Mutational analysis of a nanobody designed against a PTS EIIB domain

The target is a PTS EIIB type-2 domain-containing protein from Anaerostipes, with residues numbered sequentially along the chain shown: MENKTILVLCGAGFATSTVGAKMCEDVCKELGIKGNVQKRPATQGKTAIKQLEPDAILLMAKITLDFGDIPVVNGIPLITGRGKDEVRKNLKEVLSK

The starting binder is a nanobody, also numbered sequentially rather than by an antibody scheme: QVQLVESGGGLVQAGGSLRLSCAVSGRTFSTLNMGWFRQAPGKEREFVAGIAYFGSATYVADSAKGRFTISRDNAKNSVYLQMDSLKPEDTALYYCAASESSIFSGGSSEDYYDYWGQGTQVTVSS

Co-folded model of the target and the binder:
Amino acid sequence: MENKTILVLCGAGFATSTVGAKMCEDVCKELGIKGNVQKRPATQGKTAIKQLEPDAILLMAKITLDFGDIPVVNGIPLITGRGKDEVRKNLKEVLSK
Amino acid sequence: QVQLVESGGGLVQAGGSLRLSCAVSGRTFSTLNMGWFRQAPGKEREFVAGIAYFGSATYVADSAKGRFTISRDNAKNSVYLQMDSLKPEDTALYYCAASESSIFSGGSSEDYYDYWGQGTQVTVSS
């Protein structure tokens, strides 16, 4: 129904962004929203933000960027394997607004 | 109890630089999103810059973009505002603020912040 664009940013290696993207997709299904989940390397973050105008960012890299007032969810816990429930909770909160 | 103590303010000539510091005590600094606000005489307090608890997400107000840089050092329980190319318009009382939110949404709203410092004066002479 409502379209949301979620930008998943990863550091070196693109594989970890797949875990984050899957969680974003699952949360969108749970909320009944139409999720456009886009994966980009963190080095493309500024360009991706300009192109996609995302409603939320799942950050899966330890990089420093200015995201403006776009909501940012810390996705590093998905990489370490601890705190998956907190990431999911934060994604639900951001995407249901 | 959480306390935020700003320092590093002072008098500086236009074009100069200052580095503000905010030391945080009474709570685990690594879980706090931090922000800087300022209030000039006769004006409403306005957002300057914010930084997420995880350090990699920031937001700098348009009036300060390119001139001010926010950073944090979790080992020192401190957040910093590096102010370069200062203008007389930057003259204000600068406040440090902290938020317990697990989401960083730029941090530009005063309502986002749970704790506030007393402020440090920055005066930029023309």
């Amino acid at each position: 129904m409502e379209n949301k664009t979620i930008l998943v940013l990863c550091g070196a290696g693109f594989a970890t962004s797949t875990v984050g993207a899957k969680m974003c997709e699952d949360v969108c299904k749970e909320l009944g929203i139409k999720g456009n989940v886009q994966k980009r390397p963190a080095t493309q973050g500024k360009t991706a933000i300009k192109q996609l105008e995302p409603d939320a960012i799942l950050l899966m890299a330890k990089i420093t960027l200015d995201f403006g007032d776009i909501p940012v969810v810390n996705g590093i816990p998905l990489i370490t394997g601890r705190g998956k429930d907190e990431v999911r909770k934060n994604l639900k909160e951001v995407l249901s607004k | 109890q959480v306390q935020l103590v700003e320092s590093g303010g002072g008098l500086v000539q236009a074009g100069g630089s200052l580095r503000l510091s905010c030391a945080v005590s009474g709570r685990t600094f690594s879980t706090l999103n931090m922000g800087w606000f300022r209030q000039a005489p006769g004006k409403e307090r306005e957002f300057v810059a914010g930084i997420a608890y995880f350090g990699s997400a920031t937001y700098v107000a348009d009036s300060a973009k390119g001139r001010f840089t926010i950073s944090r050092d979790n080992a020192k329980n401190s957040v910093y505002l590096q102010m370069d190319s200062l203008k007389p318009e930057d003259t204000a009382l600068y406040y440090c603020a902290a938020s317990e939110s697990s989401i960083f949404s730029g941090g530009s709203s005063e309502d986002y912040y749970d704790y506030w410092g007393q402020g440090t004066q920055v005066t930029v002479s023309s």

All structures and outcomes described here are computational predictions, and none has been confirmed by experiment.

The first trial mutates the binder at S56Y in CDR2 and F104L in CDR3, and predicted affinity falls sharply. Originally, these positions form backbone hydrogen bonds with the target's L65 and V72, respectively. The variant cannot be placed reliably on the target. Either side chain change might unsettle the backbone pairing, but their effects cannot be separated, and the starting design remains the baseline.

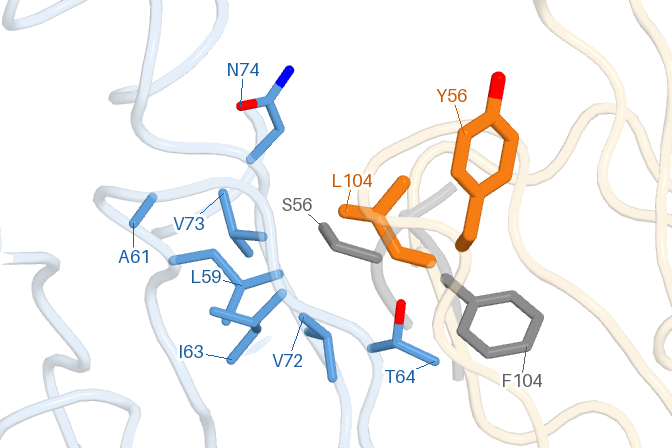
S56Y and F104L near target residues L59, T64 and V72, with old side chains in gray, new ones in orange and the target's residues in blue. The close-ups each come from a single predicted structure, whose polar contacts are dashed; the text follows the consensus of the predictions, so the two can differ.

Trial 2 combines F54I and Y59R in CDR2 and ranks far worse. The binder's F54 rests against the target's V72 and N74, while its Y59 lies over G68 and D69. With both rings replaced, no dependable binding mode emerges, even though arginine could in principle pair with D69. Neither mutation is kept.

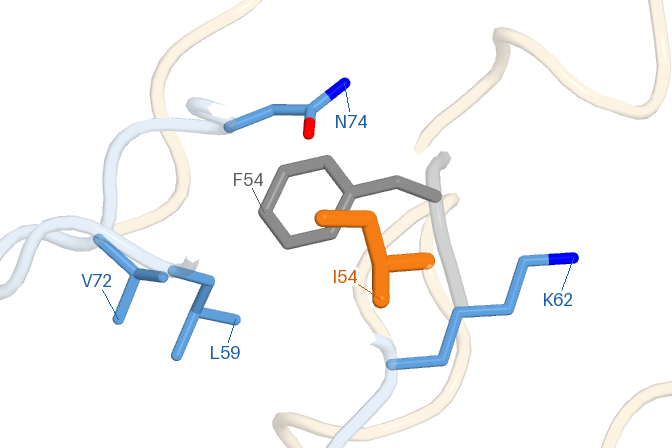
F54I beside target residues L59, V72 and N74.

With F104W and S105Y in CDR3, trial 3 is predicted to strengthen binding. The tryptophan retains the backbone hydrogen bond to the target's V72 and adds packing against that valine. Whereas the serine only grazed the target, the tyrosine covers its P71 and hydrogen bonds to its E93 and K97. Larger aromatics plausibly fill underused surface here, and both mutations enter the baseline.

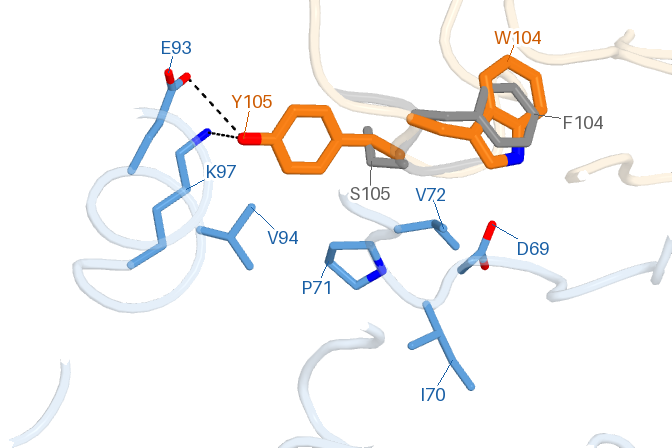
F104W and S105Y with target residues P71, V72, E93 and K97.

Trial 4 introduces A57Y in CDR2 and I103R in CDR3, and predicted binding is much weaker. The binder's A57 fits against the target's F67 and V72, and I103 nestles among the helical residues N90, E93 and V94. The variant's position is uncertain. Crowding by the tyrosine or a charge forced against V94 could be responsible, and both are discarded.

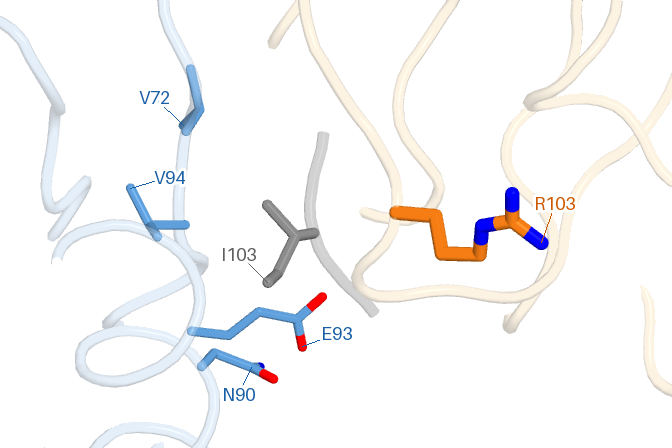
I103R, overlaid on the baseline pose, among target residues N90, E93 and V94.

In trial 5, F54L and Y105E are together predicted to be very harmful. They remove one ring from the target's L59, V72 and N74 and another from its P71, and no convincing complex forms. Glutamate could attract the target's K97 but also repel its E93, so the chemistry is ambiguous. The baseline stands.

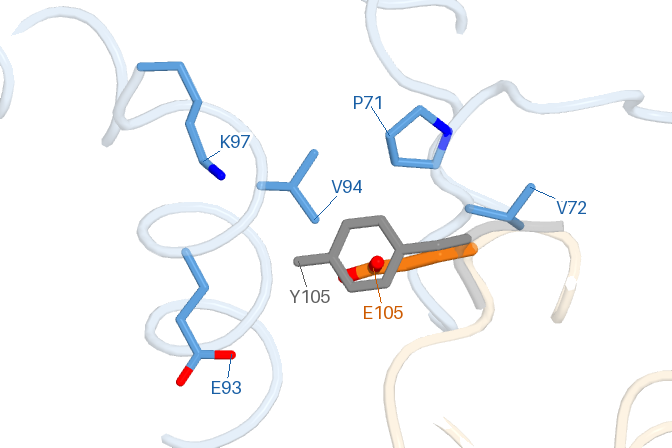
Y105E near target residues P71, E93 and K97.

Trial 6 pairs F54H with I103Y, and predicted affinity drops steeply. Histidine puts a more polar ring beside the target's L59 and V72, while tyrosine brings extra bulk to the site by its V94. Either may suit these nonpolar contacts poorly, although the variant docks too uncertainly to tell. The pair is set aside.

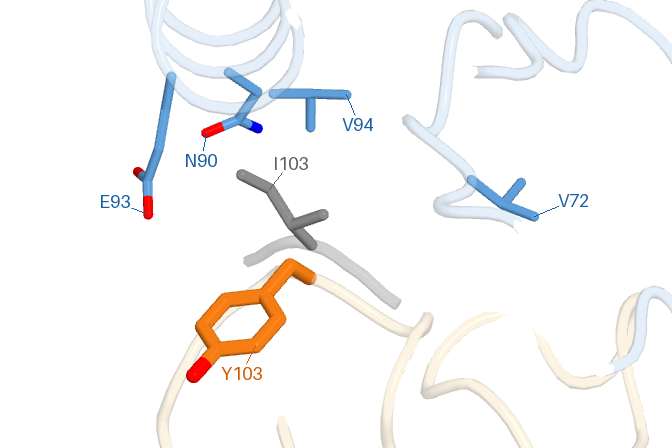
I103Y, overlaid on the baseline pose, with target residues N90, E93 and V94.

Trial 7, with S56R in CDR2 and S108G in CDR3, ranks worse and is not retained. The arginine lies along the target's I63 and T64, giving up the serine's contact with L59 and its backbone hydrogen bond to L65. The glycine loses only a marginal contact with the target's D69. Elsewhere, the binder's F54 reaches V73 while its Y59 leaves D69. The broken backbone bond is a plausible cause, though S108G may contribute.

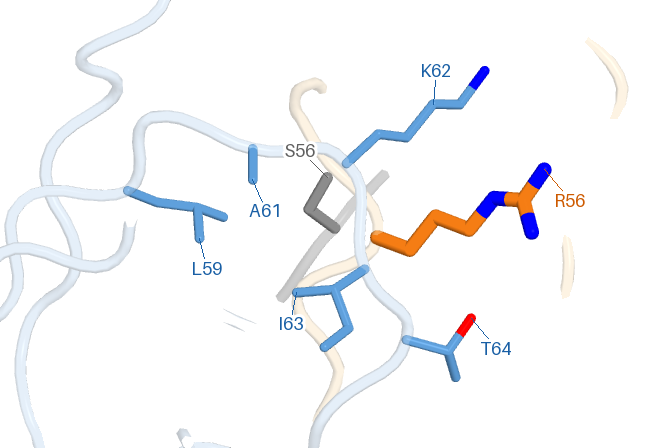
S56R alongside target residues L59, I63 and T64.

The mutations S56Q and W104R in trial 8 are predicted to weaken binding greatly. Both positions pair with the target's backbone, at L65 and V72, and both receive long, flexible, polar side chains. No well-defined complex results. Arginine is probably a poor substitute for a ring against valine, but the glutamine could also be at fault, and neither is adopted.

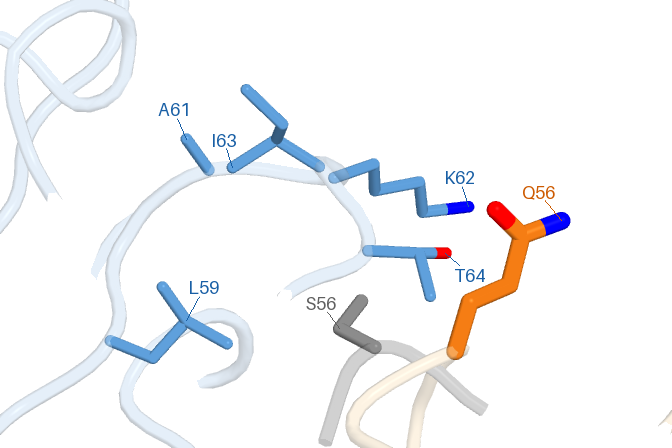
S56Q, overlaid on the baseline pose, near target residues L59, I63 and T64.

Trial 9 makes S102G and W104F in CDR3 and ranks about the same. The glycine trades a hydrogen bond to the target's N90 for a backbone bond with its N74. Phenylalanine keeps the backbone bond to V72 without the tryptophan's packing. Meanwhile, the binder's CDR2 gains contacts with the target's N74, V73 and T64, but loses hydrogen bonds to L65 and contact with D69. Gains and losses appear to cancel, and the baseline is unchanged.

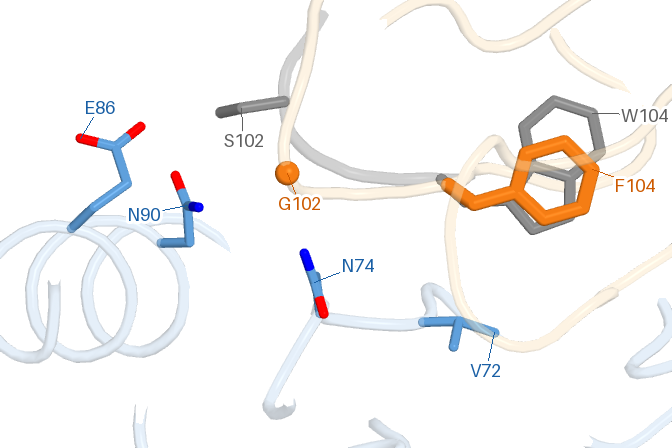
S102G and W104F with target residues V72, N74 and N90.

Predicted affinity rises in trial 10, which introduces S102R and G107P in CDR3. The arginine replaces the hydrogen bond to the target's N90 with a salt bridge to E86, and the proline meets its D69, where glycine had no stable contact. The binder's W104 and S108 gain hydrogen bonds to G68 and D69, and Y105 settles against K97, although F54 leaves L59. Charge pairing and a stiffer loop may both help, and the two mutations are carried forward.

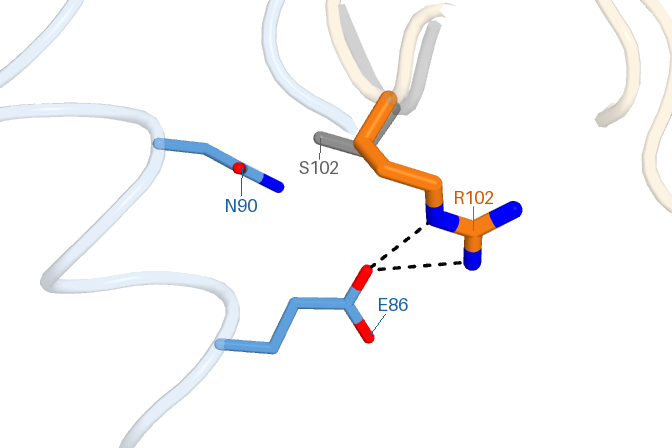
S102R with target residues E86 and N90.

Trial 11 combines Y53I in CDR2 with Y105E and ranks far worse. The binder's Y53 only brushes the target's N74, whereas Y105 now spreads across P71, V94 and K97. The variant finds no reliable placement. Losing the broader contact is a tempting explanation, but Y53 could matter for the shape of its loop. Both tyrosines stay.

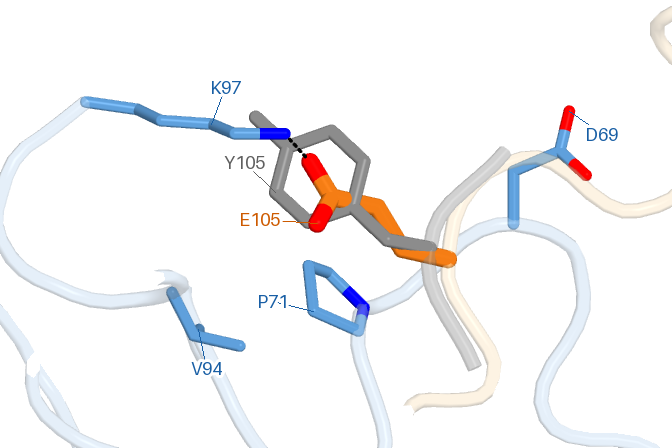
Y105E near target residues P71, V94 and K97.

In trial 12, S56P in CDR2 and G106A in CDR3 make predicted binding much stronger. Proline preserves the backbone hydrogen bond to the target's L65 and adds contact with T64. Around it, the binder's G55 and T58 gain hydrogen bonds to the backbone of I63 and D66, and F54 reaches V73. The alanine makes no lasting contact, and CDR3 loses its recent interactions with G68 and D69. The pattern suggests that proline holds CDR2 in a shape suited to backbone pairing, although the alanine's share is unknown. This variant becomes the baseline.

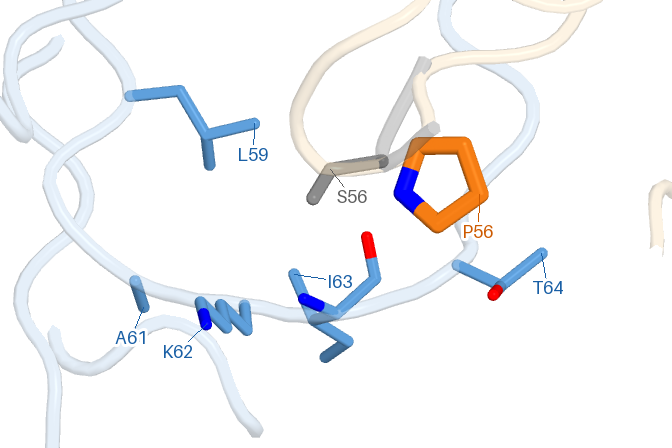
S56P beside target residues I63 and T64.

Trial 13 applies F54H and I103S, and predicted affinity falls a long way. Polar side chains replace the phenylalanine against the target's V72, V73 and N74 and the isoleucine against its N90, E93 and V94. No trustworthy complex remains, consistent with the loss of hydrophobic anchoring at one or both sites. The baseline is kept.

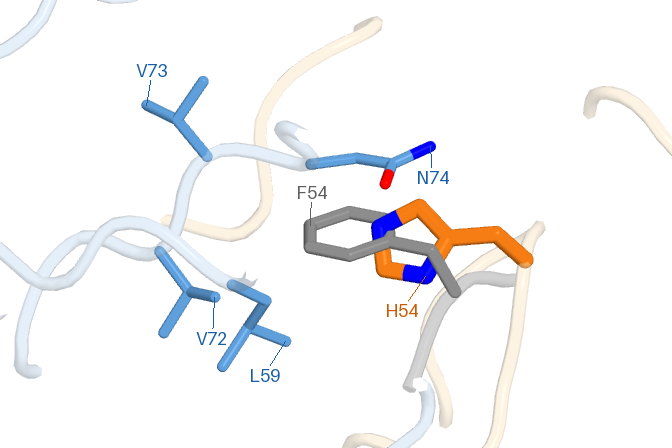
F54H with target residues V72, V73 and N74.

Y59G and R102G, in trial 14, are predicted to be harmful and are dropped. Without its ring, binder position 59 leaves the target's G68 and D69 and merely skims D66, while neighbouring T58 and V60 lose hydrogen bonds to D66 and F67. G102 exchanges the E86 salt bridge for a backbone bond with the target's N74. Since trial 9 tolerated that glycine, a loosened CDR2 is a likely cause, though the lost salt bridge may also count.

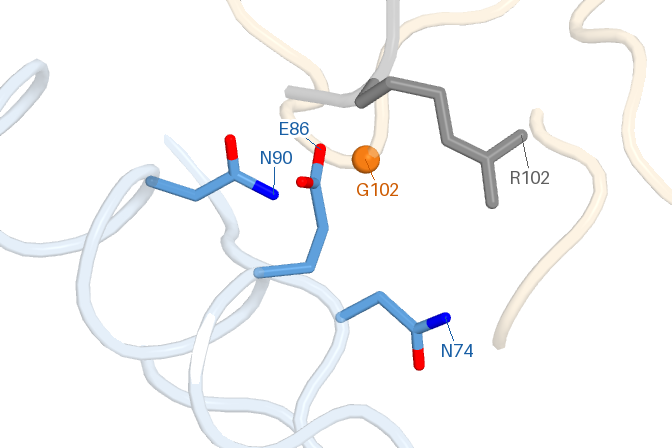
R102G with target residues N74, E86 and N90.

Trial 15 introduces Y59H and Y105D, which together are predicted to be harmless. Histidine maintains contact with the target's G68 but not D69. Aspartate still touches its P71 and forms a salt bridge with K97, and the binder's W104, A106 and P107 pick up contacts with G68 and D69. Position 105 can therefore hold a negative charge, so the Y105E outcomes may reflect glutamate's length or the accompanying mutations. With no clear gain, the baseline stays.

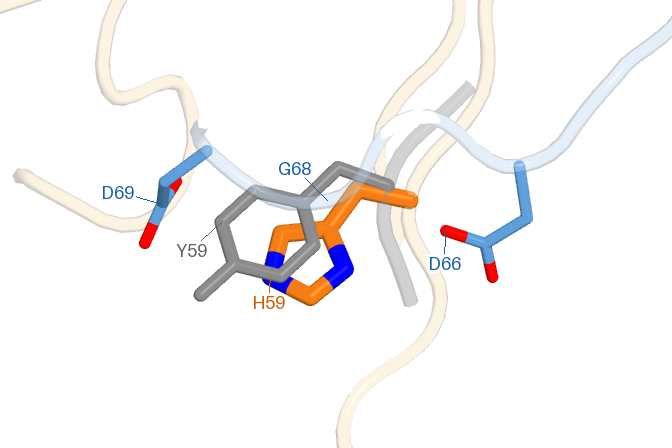
Y59H near target residues D66, G68 and D69.

Trial 16, with Y53L and F54N, ranks far worse. Leucine cannot reproduce the hydrogen bond that the binder's Y53 now makes to the target's N74, and asparagine offers little nonpolar surface to its V72 and V73. Either loss could explain why the variant has no settled position, and neither mutation is kept.

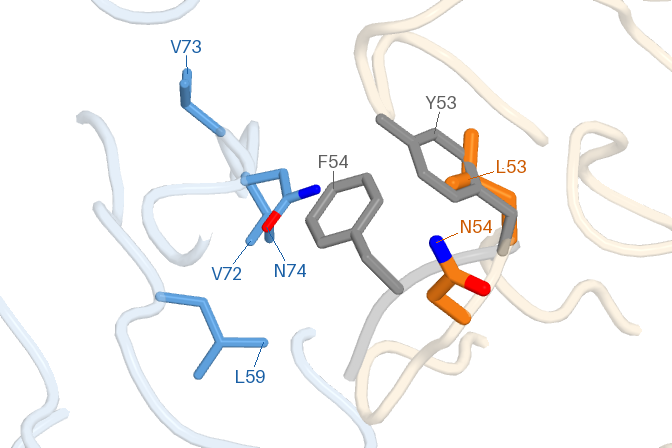
Y53L and F54N, overlaid on the baseline pose, with target residues V72, V73 and N74.

The best design overall comes from trial 12. It carries S56P, S102R, F104W, S105Y, G106A and G107P, has a confidently predicted interface, and ranks far better than the start: QVQLVESGGGLVQAGGSLRLSCAVSGRTFSTLNMGWFRQAPGKEREFVAGIAYFGPATYVADSAKGRFTISRDNAKNSVYLQMDSLKPEDTALYYCAASESRIWYAPSSEDYYDYWGQGTQVTVSS

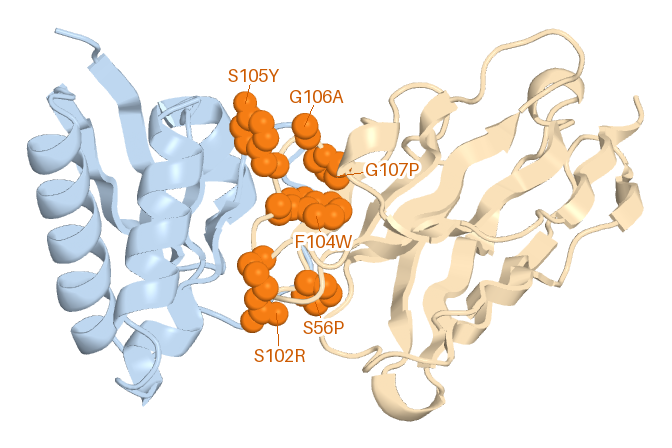
The final complex, with the target in pale blue, the binder in pale orange and side chains that differ from the start as orange spheres.

Against this target, the predictions favor backbone pairing supported by hydrophobic contacts. Binder residues 55 to 60 follow the target's loop from I63 to D69, with proline at 56, a small alanine at 57 and a ring, tyrosine or histidine, at 59. The binder's framework K65 adds a salt bridge to D66. In CDR3, an aromatic residue at 104 pairs with the target's V72, and the preferred design has arginine at 102 facing E86 and proline at 107. Position 105 accepts tyrosine or aspartate against the target's P71 and K97.

The predictions also favor retaining the binder's Y53 by the target's N74, F54 against V72 and V73, and I103 against the helix at V94. Every variant altering one of these three ranks far worse, although always alongside a second mutation. With the same caveat, they argue against long or bulky side chains at 56 and 57, leucine or arginine at 104, glutamate at 105, and removal of the ring at 59.